Student: The target is a DUF4327 family protein from Oscillatoriales: MTQQVIHPMVKMQRQVRSLVESNLIKPSDSLWKIALLYGDEWPHWKKELLEFGFTTQDPISDLLAVEAWEEE

The starting nanobody, numbered sequentially along its chain, is: QVQLQESGGGLVQAGGSLRLSCAASGNISNIASMGWYRQAPGKERELVASIFSSGTTDYADSVKGRFTISRDNAKNTVYLQMNSLKPEDTAVYYCAADERRRLSSGGGRIRVRKYWGQGTQVTVSS

Structure prediction before any mutation:
Amino acid sequence: MTQQVIHPMVKMQRQVRSLVESNLIKPSDSLWKIALLYGDEWPHWKKELLEFGFTTQDPISDLLAVEAWEEE
Amino acid sequence: QVQLQESGGGLVQAGGSLRLSCAASGNISNIASMGWYRQAPGKERELVASIFSSGTTDYADSVKGRFTISRDNAKNTVYLQMNSLKPEDTAVYYCAADERRRLSSGGGRIRVRKYWGQGTQVTVSS
Repeated sequence: MTQQVIHPMVKMQRQVRSLVESNLIKPSDSLWKIALLYGDEWPHWKKELLEFGFTTQDPISDLLAVEAWEEE
Repeated sequence: QVQLQESGGGLVQAGGSLRLSCAASGNISNIASMGWYRQAPGKERELVASIFSSGTTDYADSVKGRFTISRDNAKNTVYLQMNSLKPEDTAVYYCAADERRRLSSGGGRIRVRKYWGQGTQVTVSS
């Protein structure tokens, strides 16, 4: 499968990083915290998280620490 | 660095059962999750079931109550028990594993890498 120019999780990372920078969430919070902020969009984000190996109980800091999304 | 070997596919009549196995080998210490995807002719590959290192599981709505994912940690093997099979379940089933590895150099901290098996055919006849 050809990797896209922008991996789907990079878009999520950018949005989550913006929320951290605005002090709406903390890096130590669980990814569940995103559900409280995104409402109707949460099913989409939950699916993306699960498909790329994250549980909703992982800390936000782990998602933000990813610098490479690869497939073999 | 990670090899996945599927087995257990085949031909079965509607209402029947199959159990798929996916054995992981190689450098498996950083695998955060494993799961099953399927792809039917003319359709996109879709997630069927996932199991995480924590033991948490997730299922596609279309298979809830019929399929069960489980893990044998001693054998590094993940199973998909498929019951009450329907012709609509006909597809190539792929095992996948998600590695979450900390990087030791540069400005990066974590690399996420997905590995795929070669696929096993499941055919459900009426």

Tutor: All the structures and binding outcomes here come from computation, and none from measurement.

Student: Is the D98S+R100Q variant predicted to be a poorer binder than the starting design?

Tutor: No, an equivalent one, so the starting design stays. In CDR3, R100 gives up a salt bridge with target D58, but Q100 hydrogen bonds to the backbone of target F52 and G53. S98 trades packing on target G53 for a hydrogen bond to the target's E51 backbone. Gains and losses may cancel.

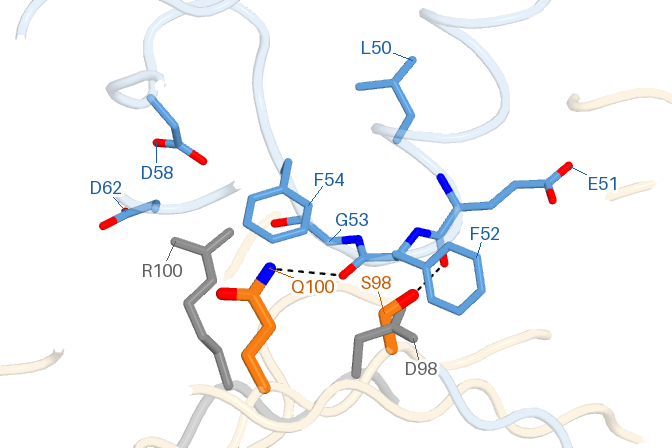
D98S+R100Q near target E51, F52, G53 and D58, with old side chains gray, new ones orange and target residues blue. The close-ups each come from a single predicted structure, whose polar contacts are dashed; the description keeps to bonds found in a majority of the models.

Student: With S33F+R100E, is predicted binding tightened or loosened?

Tutor: Loosened greatly, with no reliable binding pose. Glutamate at 100 would face target D58 with a like charge, and phenylalanine adds bulk in CDR1 where S33 only grazes target G53. Either could be responsible.

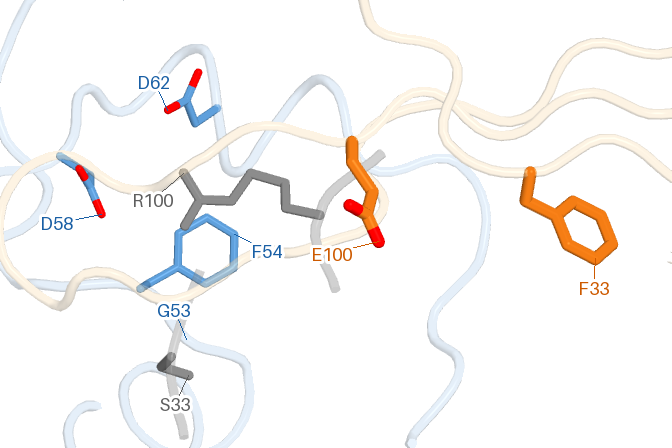
S33F+R100E with target G53, F54, D58 and D62.

Student: Briefly: R111Y+V112N and predicted binding?

Tutor: Impairs it severely, leaving the pose uncertain. In CDR3, R111 rests against target E70, while V112 lies on target F54, V66 and W69 and pairs its backbone with target A68 and E70. Polar asparagine probably suits that hydrophobic patch poorly, though the lost arginine may also matter.

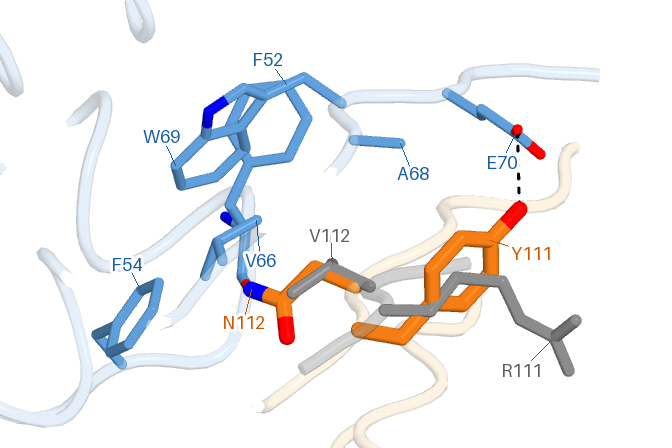
R111Y+V112N with target F54, V66, A68, W69 and E70.

Student: Is D58L+I110F expected to be a stronger binder?

Tutor: No, a far weaker one, without a dependable pose. The binder's D58, in CDR2, touches target L50. I110, in CDR3, fits against target D62, A65 and V66, with backbone hydrogen bonds to A65 and E67. A rigid ring there might prise the backbones apart.

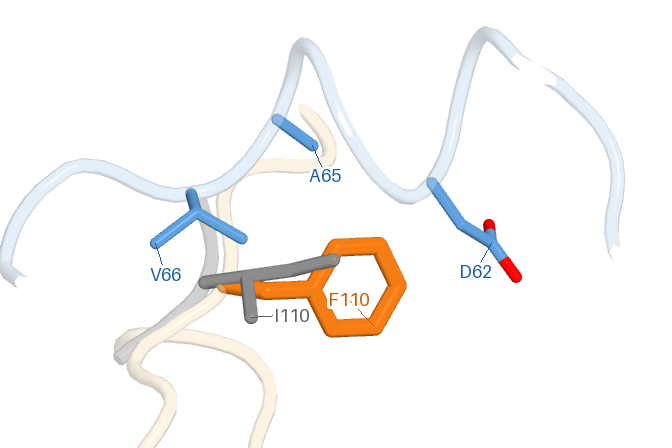
I110F with target D62, A65 and V66.

Student: Sort S33A+F52L by its prediction: stronger binder, weaker binder or no change.

Tutor: Weaker binder, by a wide margin, and its placement is unclear. The binder's F52, in CDR2, covers target L50, G53, F54 and T55. Leucine lacks that broad, flat face, which seems a likelier cause than trimming S33.

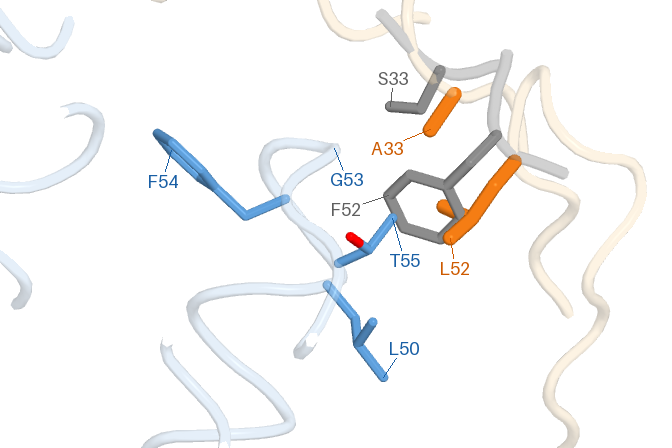
S33A+F52L with target L50, G53, F54 and T55.

Student: Is R109Y+K114R a poorer binder in the model?

Tutor: Yes, much poorer, with no trustworthy pose. In CDR3, R109 only brushes target A65 and E67, whereas K114 hydrogen bonds to the backbone of target E51, E70 and E72. Arginine keeps the charge, but its wider tip may not fit where lysine does.

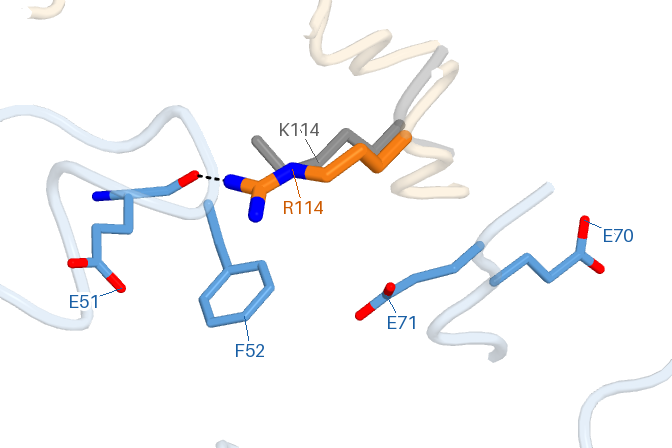
K114R with target E51, F52, E70 and E71.

Student: Does G107S+K114H tighten or loosen modelled binding?

Tutor: Loosens it sharply, by the look of it, and no clear pose emerges. Histidine is shorter and mostly neutral, so it may miss the target's E51 backbone. G107 has no lasting target contact, but replacing a glycine could restrict CDR3.

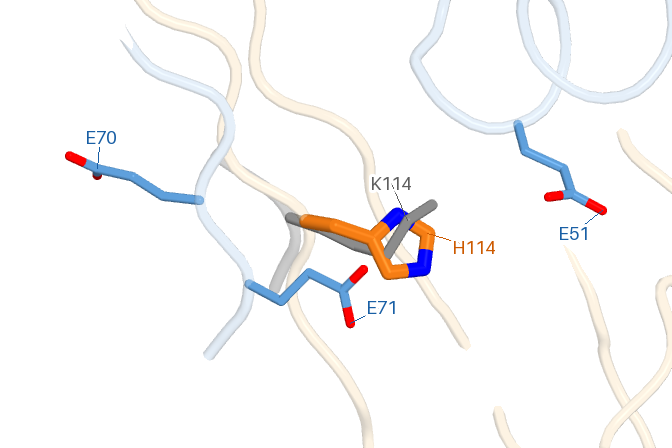
K114H with target E51, E70 and E71.

Student: In brief, what is predicted for S33G+R113P?

Tutor: It impairs binding badly, with no convincing pose. R113 forms salt bridges with target E70 and E72. Proline removes the charge and would likely distort the stretch of CDR3 that pairs with the target's strand. The contribution of S33G is unknown.

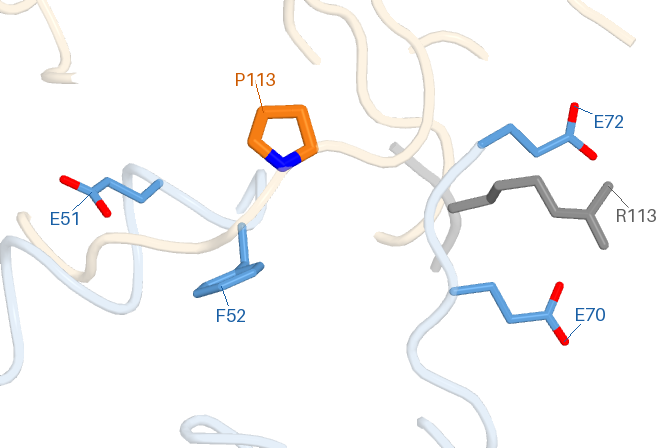
R113P, laid onto the earlier design's pose, with target E51, F52, E70 and E72.

Student: Is S54Y+I110K predicted to bind more strongly?

Tutor: No, far more weakly, and the pose is unresolved. S54, in CDR2, makes no regular target contact. Lysine at 110 might seem suited to the nearby acids, but it replaces the branched hydrocarbon lying on target A65 and V66, which may be the greater cost.

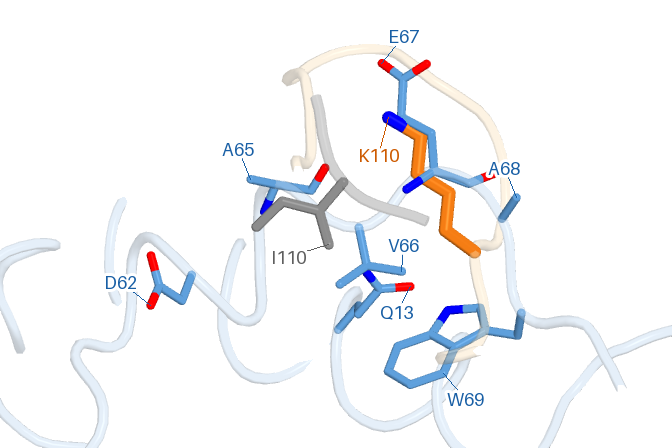
I110K, laid onto the earlier design's pose, with target D62, A65, V66 and E67.

Student: Where does the prediction put D98V+V112A: stronger, weaker or unchanged?

Tutor: Stronger, and it becomes the best design so far. V98 sits on target F52 and G53 as aspartate did, plausibly helping by removing a negative charge beside an acidic target. A112 keeps its backbone bonds and target W69, but loses target F54 and V66. The salt bridges from binder R100 and R102 to target D58 and D62 also vanish, so the contacts explain the gain only in part.

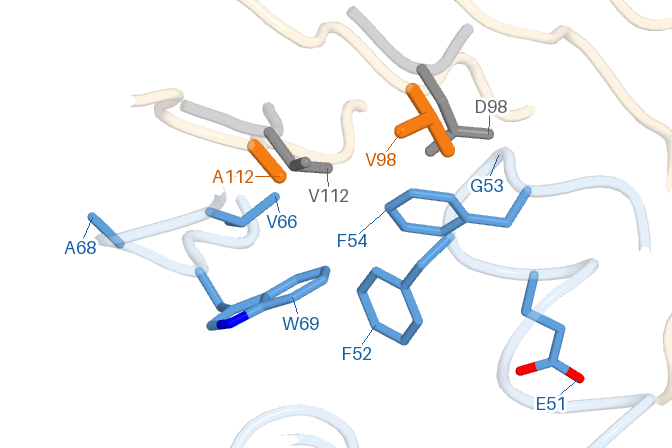
D98V+V112A with target F52, G53, F54, V66 and W69.

Student: Is adding I28T+G106R expected to give a poorer binder than the best design so far?

Tutor: Yes, a poorer one. Neither position 28 in CDR1 nor 106 in CDR3 holds a contact with the target, before or after, so the contacts offer no explanation.

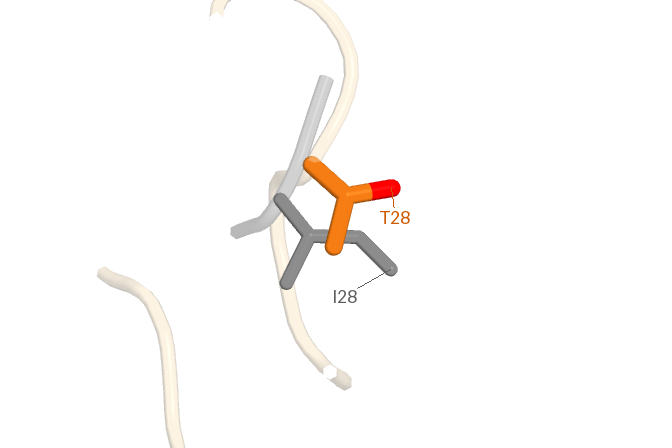
I28T, with no target residue close enough to be drawn.

Student: With F52Y+I110Y, is computed binding tightened or loosened?

Tutor: Loosened greatly, with no credible pose. Binder position 52 gains a hydroxyl where its ring meets target L50 and G53 to T55, and 110 gains a large ring against target A65 and V66. Both could crowd close-fitting sites.

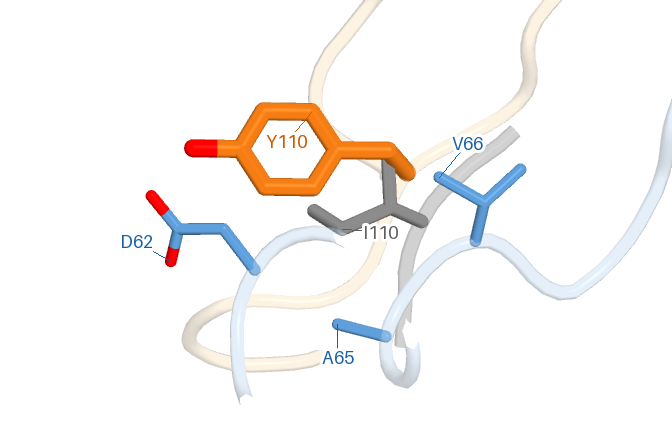
I110Y with target D62, A65 and V66.

Student: Briefly: F52L+L103E, as modelled?

Tutor: Impairs binding heavily. Binder L52 still reaches target L50, G53 and T55, but not F54. In CDR3, L103 grazes target E67, while E103 loses touch, perhaps repelled. Hydrogen bonds from binder I110 to target A65 and binder K114 to target E51 also go, suggesting a wider loosening.

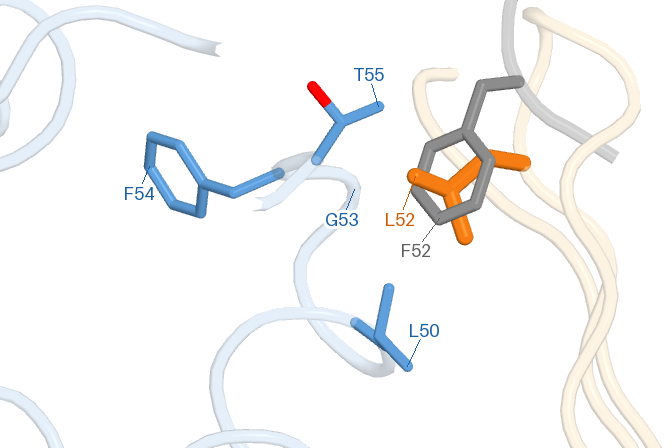
F52L with target L50, G53, F54 and T55.

Student: Is S54P+A112V a stronger binder by prediction?

Tutor: Yes, stronger, and it is now the best design so far. Restoring V112 recovers packing on target V66, both salt bridges from binder R100 and R102 return, and binder I110 meets target D62 again. P54 stays clear of the target, though it may stiffen CDR2. The credit cannot be divided between them.

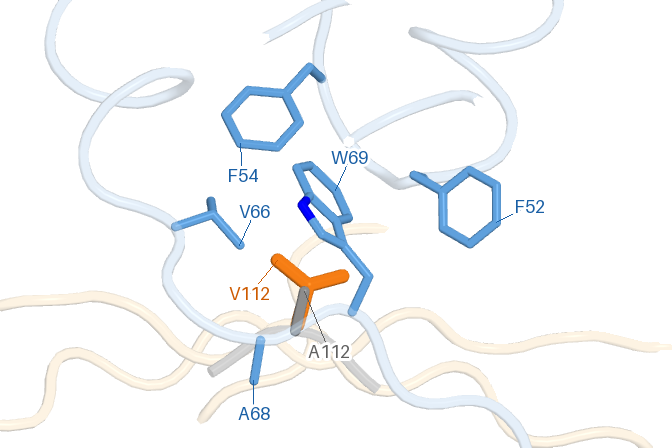
A112V with target F54, V66, A68 and W69.

Student: Sort F52N+R102S: predicted stronger, weaker or no change?

Tutor: Weaker, and greatly so. Small, polar N52 leaves target L50 and G53 and hardly reaches T55. S102 cannot bridge to target D62, and binder R100 loses target D58 too. Since D98V+V112A improves without those bridges, the missing ring is the likelier cause.

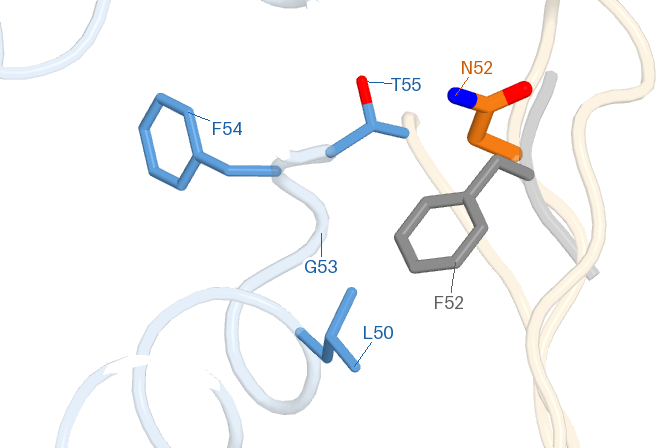
F52N with target L50, G53, F54 and T55.

Student: Is R102W+R113S modelled as a poorer binder?

Tutor: Yes, far poorer. W102 gives up the salt bridge to target D62 and finds no replacement. S113 manages one hydrogen bond to target E70, where arginine lies along both E70 and E72 and pairs with their charges. That acidic pair probably needs a long, positive side chain.

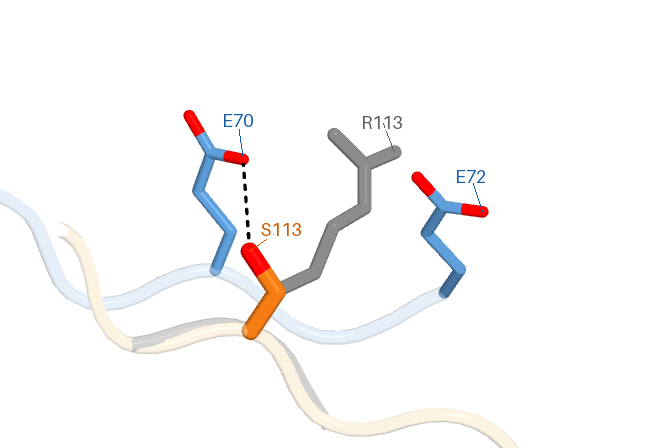
R113S with target E70 and E72.

Student: Does M34V+R101L tighten or loosen predicted binding?

Tutor: Seemingly neither, so it is not carried forward. Position 34 in CDR1 and 101 in CDR3 keep out of the interface in both forms, which fits the lack of effect.

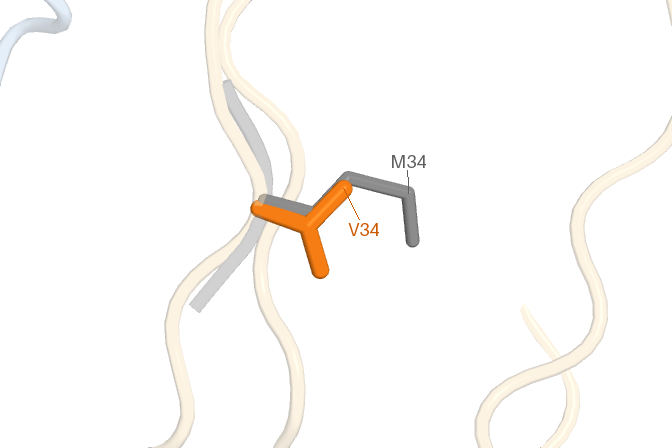
M34V, with no target residue close enough to be drawn.

Student: Which design is best overall?

Tutor: The one carrying S54P+D98V, with position 112 back at valine. It is predicted to bind far better than the start, with moderate confidence in its interface. Its sequence is: QVQLQESGGGLVQAGGSLRLSCAASGNISNIASMGWYRQAPGKERELVASIFSPGTTDYADSVKGRFTISRDNAKNTVYLQMNSLKPEDTAVYYCAAVERRRLSSGGGRIRVRKYWGQGTQVTVSS

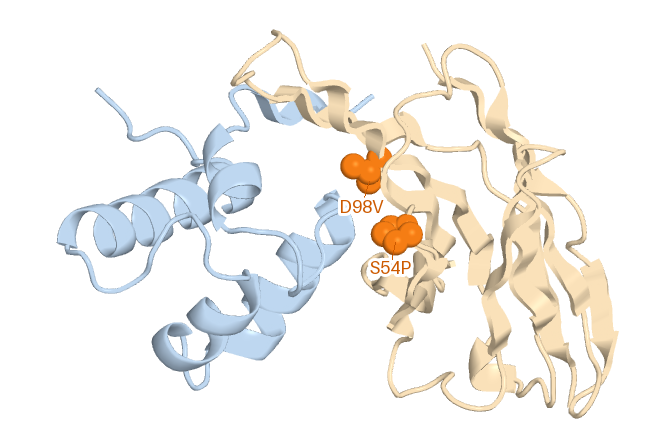
The final complex, with the target pale blue, the binder pale orange and side chains that differ from the start as orange spheres.

Student: What does this target want from a binder?

Tutor: The predictions favor a CDR3 whose residues 110 to 114 pair backbone to backbone with target A65 to E72. Along that stretch they favor branched hydrophobic side chains, I110 on target A65 and V66 and V112 on target V66 and W69, although alanine is tolerated at 112. They also favor R113 between target E70 and E72, and K114 reaching the target's E51 backbone.

Beside this, they favor phenylalanine at binder 52 over target L50, G53 and T55, valine at 98 against target F52 and G53, and possibly proline at 54. Binder R100 and R102 complement target D58 and D62, but their salt bridges appear dispensable.

The predictions argue against replacing binder F52, R113 or K114, putting rings or lysine at 110 or asparagine at 112, and adding acids near the target's own. Because substitutions come in pairs throughout, each single-position preference is an inference, best supported where different variants agree, as at 52 and 110.